Nanobody design review for a Streptomyces DUF3168 domain-containing protein

The nanobody covered a face of beta strands and bordering loops on its target, a DUF3168 domain-containing protein from Streptomyces. Aromatic and aliphatic side chains formed a hydrophobic patch there, flanked by polar and acidic residues. All structures and binding outcomes described here were predicted by computer rather than measured.

Target sequence: MASRVPEVIARLVALGKADPLLAGVYVSDGPEVTATSRPDWLIIGFDGDPNGDFEAAQSVVEWTDLGGTGREEEFQVTCAAATKRGDTNAPAARLRVEEIGARPEVWLRDDPTLGLPSLTAWVSGTRLVQDQTDNGVQTVLLMTVSGRAFT

Starting nanobody: QVQLQESGGGLVQAGGSLRLSCAASGNTSSIYITGWYRQAPGKERELVASITIFDFTNYADSVKGRFTISRDNAKNTVYLQMNSLKPEDTAVYYCAADTNLGLTYREFARGNPDYWGQGTQVTVSS

A model of the two together, with the target as the first chain:
Amino acid sequence: MASRVPEVIARLVALGKADPLLAGVYVSDGPEVTATSRPDWLIIGFDGDPNGDFEAAQSVVEWTDLGGTGREEEFQVTCAAATKRGDTNAPAARLRVEEIGARPEVWLRDDPTLGLPSLTAWVSGTRLVQDQTDNGVQTVLLMTVSGRAFT
Amino acid sequence: QVQLQESGGGLVQAGGSLRLSCAASGNTSSIYITGWYRQAPGKERELVASITIFDFTNYADSVKGRFTISRDNAKNTVYLQMNSLKPEDTAVYYCAADTNLGLTYREFARGNPDYWGQGTQVTVSS
């Protein structure tokens, strides 16, 4: 049966685009086709391999005997907040991606169902990656949104 | 599976310009970082430029100010614009890509990228 993951991604993207605290942050459903020169990003649903295991969104379906037809889906959606700066101010870059990444945590604390039936989601983990380059500091906060759904 | 195909190599006089293209096919949405390596005869392969899905760009010192990496995701293509070419830029240029999200420039340069193209020859005559 169809995964609930596309619904989750769509709701998170909608929340990000509507969030006034993300003004100036480029919010996208996966990698953007035409985005250039933007310093701050929030990508929701990325197909890359956050741990070297493939698949940015993972789903495991287990058969549950709830009348012989119910299934429980456990899923993970990879999201990333990113910023680049023209300087070497690593603390500021870390602060910025944490500010961006705080928004999905707030949305899911406010409504862990994302307004969707038979589903709950939460931020289950983050990983900060920072690179000091000749072009300035570049920082990514990887975020895992985990959840469960009945389909 | 991702396949990478380079084009745009050739013979050019010193001071000239070339643009290399790296067209990706297959599961291209999984790619986080793409870069250009080069290998001159008798030398080790070296990373000269890279770009991430966030447009984080980085360059080797030997090419800064002369080479520009860019991407066009609508065409699943990454470009290397090479200006002010010198004879020491002569090499086989390889496109490479990796799916590991958050990989730094140094890690990409040291690592074994997930996917490689077949290479394209660039020859700069004096």

Numbering runs sequentially along each chain, without an antibody scheme. At the start, binder Ile53, Phe54 and Phe56 in CDR2 lay across target Trp41, Ile43, Phe46 and Val140, while Leu101 in CDR3 met target Phe46 and Leu142. All changes were made in the binder.

1. Asp55→Gly in CDR2 and Arg106→Ser in CDR3 gave a predicted gain over the starting design. The backbone of Asp55 had hydrogen-bonded to target Lys84, whereas glycine made no lasting contact, nor did either residue at position 106. Nearby, binder Phe54 gained a backbone hydrogen bond to target Trp41. A more flexible turn may have helped, but the two changes were not separated. Both were carried forward as the running best.

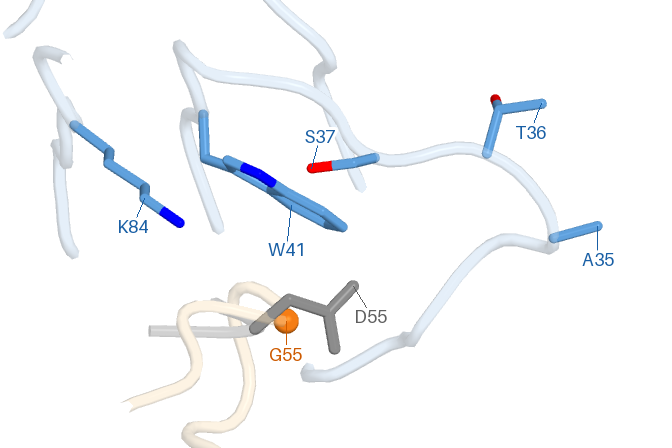
Asp55→Gly, with the old residue in gray, the new in orange, and target Ala35, Thr36, Ser37, Trp41 and Lys84 in blue. Dashes in these pictures mark polar contacts in a single prediction; the discussion ignores those that don't recur across predictions.

2. With Gly55→Phe, predicted binding improved. Where glycine had made no steady contact, the ring lay against target Thr34, Ala35, Thr36 and Trp41, probably extending the buried surface from the tryptophan onto the adjacent loop. Binder Asn73 also gained a hydrogen bond to the backbone of target Glu32. This mutant became the running best.

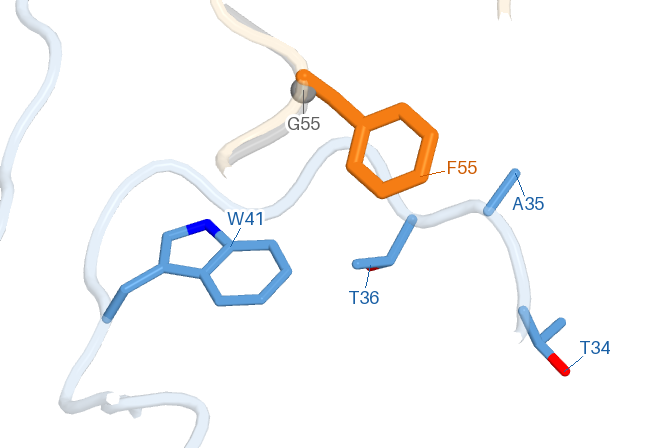
Gly55→Phe beside target Thr34, Ala35, Thr36 and Trp41.

3. Thr99→Asn and Asn100→Tyr in CDR3 made the modelled interaction stronger. Neither old residue had a steady contact in the running best. Asn99 rested on target Gly48 and formed a backbone-to-backbone hydrogen bond with target Asp49, and binder Leu101 gained the same kind of bond. Tyr100 lay along target Pro50, Asn51 and Gly52 and hydrogen-bonded to Arg127, a setting that plausibly suited a flat ring with a polar tip. Both changes entered the running best, their separate contributions unknown.

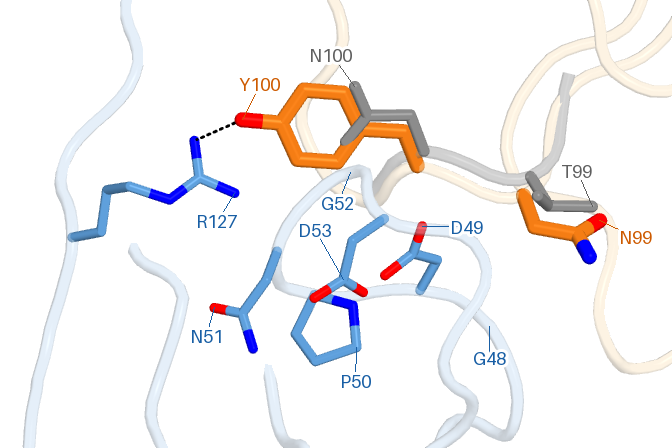
Thr99→Asn and Asn100→Tyr with the target stretch from Gly48 to Asp53, and Arg127.

4. Ser29→Ala in CDR1, combined with Phe55→Gly, produced a large predicted loss. Alanine could not keep the serine's hydrogen bond to target Asp47, and glycine gave up the ring's packing against target Ala35, Thr36, Ser37 and Trp41. A polar contact and a packing contact thus disappeared together, and either could have contributed. Neither change was kept.

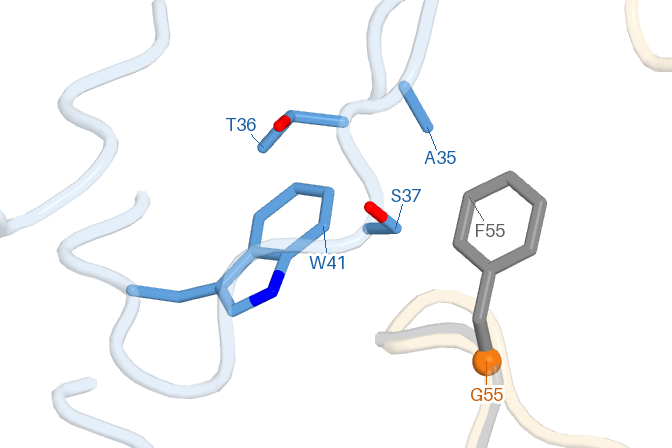
Phe55→Gly near target Ala35, Thr36, Ser37 and Trp41.

5. Ile53→Tyr and Gly102→Asn sharply reduced predicted binding. Tyrosine still reached target Pro31 and Phe46 but missed Ile43, which isoleucine had also contacted. Gly102 had grazed target Val129 and Leu142, and asparagine found no stable partner. The binder shifted, losing the bond from its Ser29 to target Asp47. One or both larger side chains may have fitted poorly, and the running best stood.

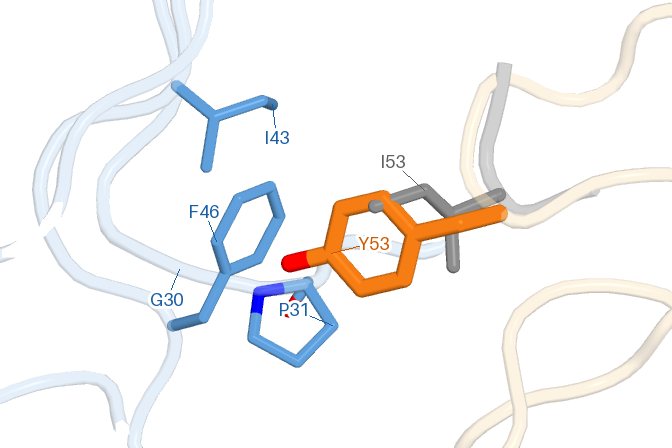
Ile53→Tyr among target Gly30, Pro31, Ile43 and Phe46.

6. For Leu101→Gln with Thr104→Leu, the predicted effect was negative. Leu101 had nestled against target Phe46, Ala80 and Leu142, with backbone hydrogen bonds to Asp49 and Arg127, and glutamine held none of these. In a shifted pose, Leu104 spread beyond the threonine's contact with target Asp131 to Val129, Gln130 and Gln138. That added packing apparently could not offset the loss of a hydrophobic anchor, and the mutant was dropped.

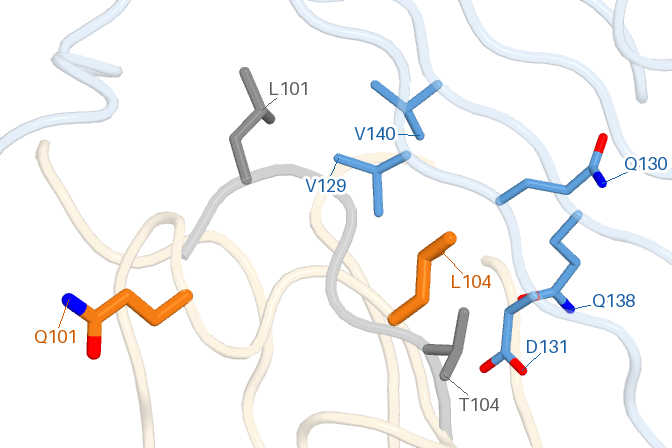
Leu101→Gln and Thr104→Leu, with the old binder overlaid on the new pose, near target Val129, Gln130, Asp131, Gln138 and Val140.

7. Leu101→Pro alone made the modelled interaction much weaker. Proline kept the contacts with target Leu142 and Arg127 and met the target's Phe54, but left Phe46 and Ala80. The backbone bonds from binder positions 99 and 101 to target Asp49 both vanished. Proline lacks an amide hydrogen and constrains the chain, so it probably disturbed backbone pairing as well as packing. Leucine stayed.

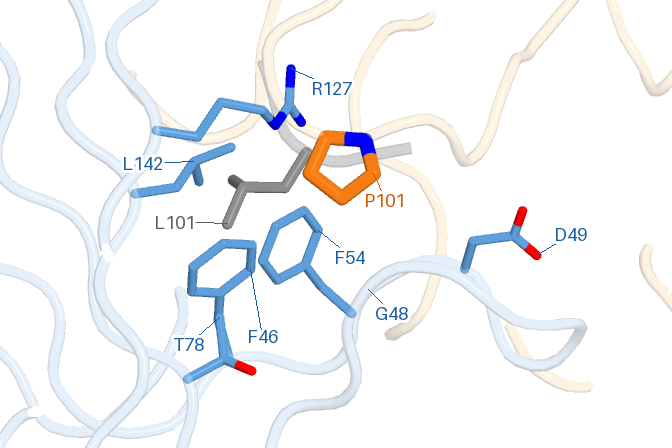
Leu101→Pro with target Phe46, Asp49, Phe54, Arg127 and Leu142.

8. Phe54→Trp together with Asn99→Tyr was expected to reduce affinity greatly. Binder Phe54 had sat among target Trp41, Ile43, Ala82 and Val140, and Asn99 against target Gly48 and Asp49. The mutant could not be placed reliably on the target, so no new contacts were available to explain the result. Crowding by either larger ring was one possibility. Both changes were discarded.

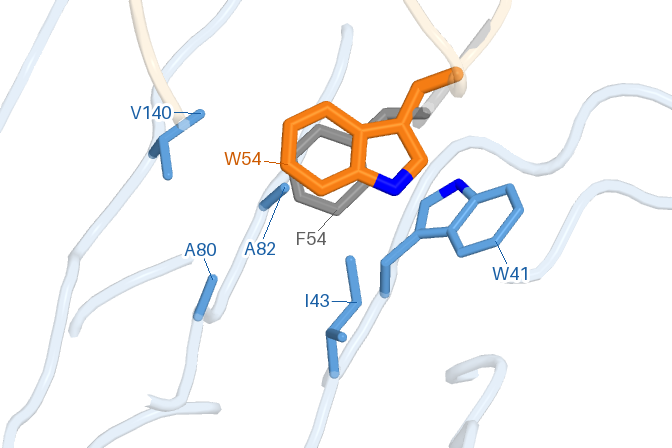
Phe54→Trp with target Trp41, Ile43, Ala80, Ala82 and Val140.

9. Ser29→Ala on its own brought a predicted loss and was not kept. Without the hydroxyl, the hydrogen bond to target Asp47 gave way to glancing contact, and binder Tyr32 and Ile53 lost packing on the hydrophobic patch. Serine may therefore have helped seat the neighbouring residues. The loss was smaller than in mutant 4, suggesting that removing Phe55 had carried its own cost there.

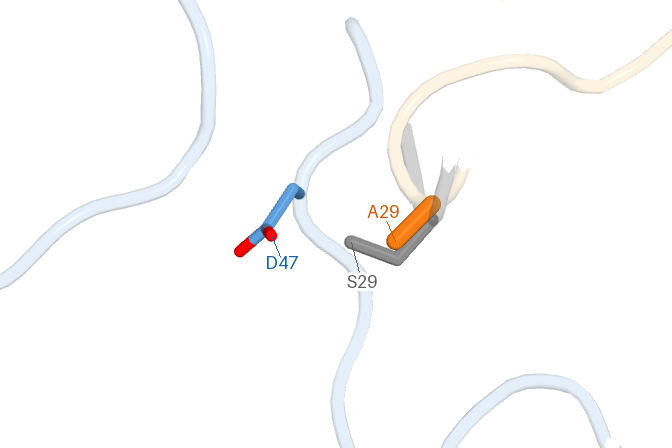
Ser29→Ala next to target Asp47.

10. Predicted binding fell steeply with Ser30→Met and Leu101→Asp. Ser30 had rested against target Asp47, whereas methionine only brushed target Gly52. Asp101 lost the leucine's packing and backbone bonds, keeping just a faint contact with target Arg127, and the binder moved. A carboxylate was probably ill suited to a hydrophobic site near target Asp49, though the methionine may also have contributed. The running best was retained.

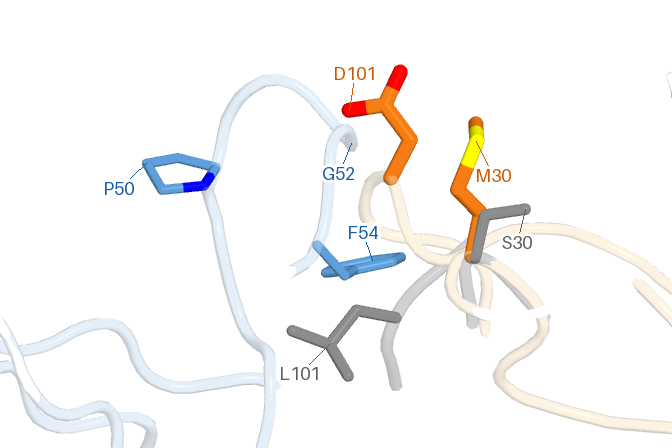
Ser30→Met and Leu101→Asp, with the old binder overlaid on the new pose, near target Pro50, Gly52 and Phe54.

11. Ile31→Met and Phe55→Gln weakened the modelled interaction. Position 31 gave up only a marginal contact with target Phe46. Glutamine still lay against target Trp41 but no longer covered Ala35, Thr36 and Ser37, which suggested that a flexible amide was a poor substitute for the broad ring. That change was not isolated, however, and neither went forward.

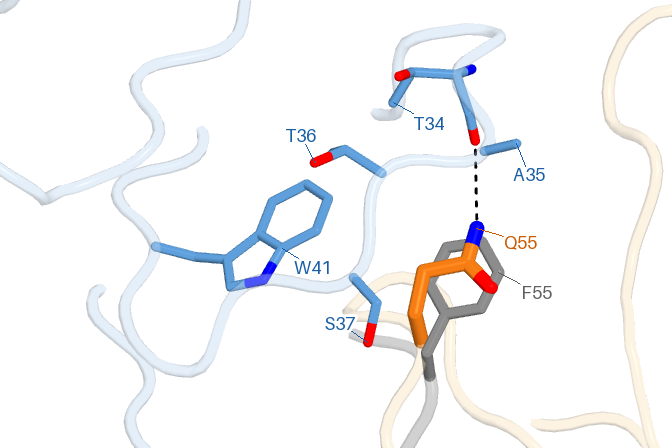
Phe55→Gln beside target Thr34 to Ser37 and Trp41.

12. Ser29→Asn paired with Thr57→Ser had a negative predicted effect. Asparagine touched target Asp47 without reproducing the serine's hydrogen bond. Ser57 preserved the backbone bonds to target Asn135 and Gln138 but lost the threonine's side-chain bond to Asn135. Even these conservative replacements seemed to miss the geometry of the original polar contacts, and both were set aside.

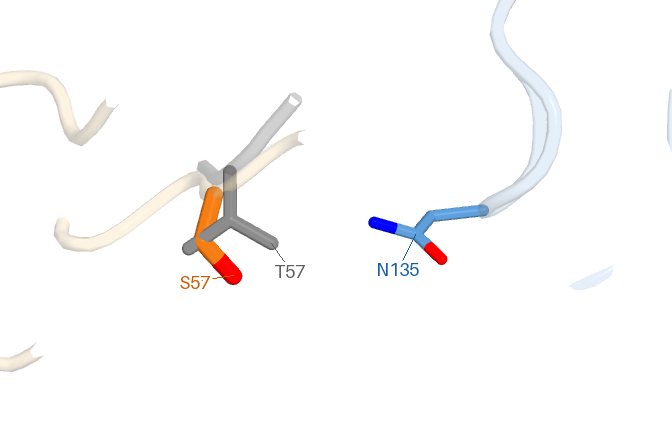
Thr57→Ser next to target Asn135.

13. The single change Phe56→Leu led to a large predicted loss. The ring had spanned target Ala82, Thr83, Lys84 and Gln138, and with leucine no dependable binding arrangement emerged. Hydrophobicity alone appeared insufficient, perhaps because a shorter, branched side chain could not lie across the strands in the same way. Phenylalanine remained.

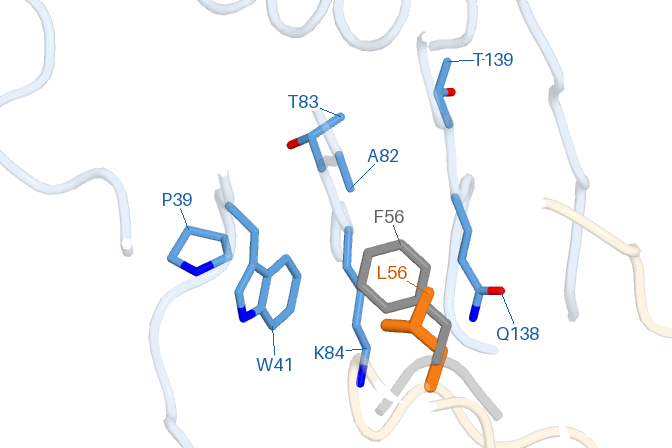
Phe56→Leu with target Trp41, Ala82, Thr83, Lys84 and Gln138.

14. With Phe56→Trp and Leu101→Tyr, predicted binding was greatly reduced. Tryptophan kept the phenylalanine's partners and added a hydrogen bond to the backbone of target Arg38. Tyr101 lay on target Gly48, Asp49 and Pro50, abandoning the leucine's hydrophobic site and backbone bonds. The contacts pointed to position 101 as the likelier cause, although Trp56 was never tried alone. The mutant was not adopted.

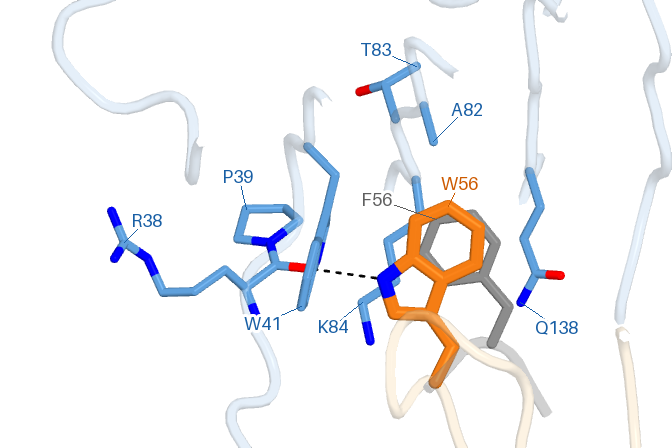
Phe56→Trp with target Arg38, Ala82, Thr83, Lys84 and Gln138.

15. Tyr59→Phe and Asn99→Glu left predicted binding essentially unchanged. Either ring at position 59 only skimmed target Asn135. Glu99 reproduced the asparagine's packing on target Gly48 and its backbone bond to Asp49, consistent with a contact that relied mostly on the main chain. The running best stayed as it was.

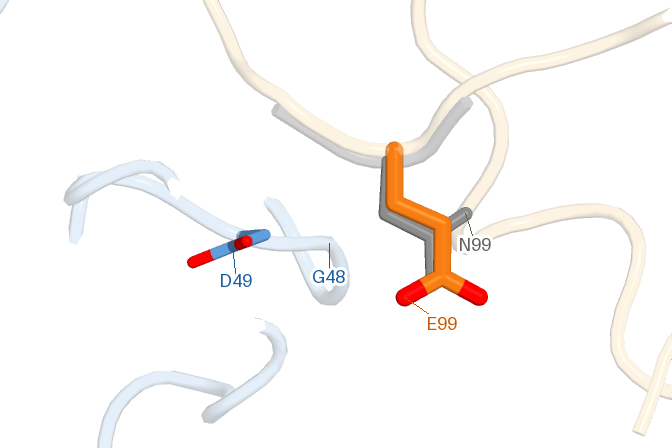
Asn99→Glu beside target Gly48 and Asp49.

The best design overall was mutant 3, which differed from the start by Asp55→Phe, Thr99→Asn, Asn100→Tyr and Arg106→Ser. Its predicted binding was far better than that of the starting nanobody, although its interface was modelled with only moderate confidence.

Final nanobody: QVQLQESGGGLVQAGGSLRLSCAASGNTSSIYITGWYRQAPGKERELVASITIFFFTNYADSVKGRFTISRDNAKNTVYLQMNSLKPEDTAVYYCAADNYLGLTYSEFARGNPDYWGQGTQVTVSS

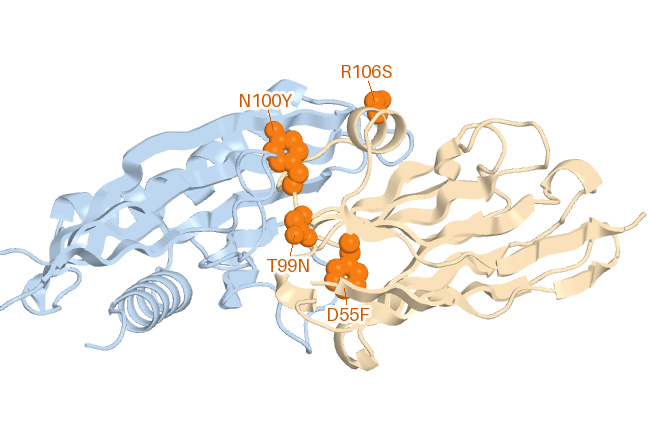
The final complex, with the target in pale blue, the binder in pale orange, and side chains that differ from the start as orange spheres.

Against this target, the predictions favored a hydrophobic CDR2, with binder Ile53, Phe54 and Phe56 over the strands and Phe55 between target Trp41 and the neighbouring loop. In CDR3 they favored Leu101 against target Phe46, Ala80 and Leu142, a backbone able to pair with target Asp49, and Tyr100, introduced together with Asn99, reaching target Pro50 and Arg127. At the polar rim, they favored the small hydroxyl side chain of binder Ser29 facing target Asp47 and, less certainly, Thr57 facing target Asn135. Binder Phe59 and Glu99 were tolerated together.

The clearest binder changes to avoid were alanine at 29, glycine at 55, leucine at 56 and proline at 101. Every mutant that replaced Leu101 lost predicted binding, whether the substitute was polar, charged, cyclic or aromatic. Bulkier side chains at 53 and 54 were also disfavored, though that evidence came only from paired changes.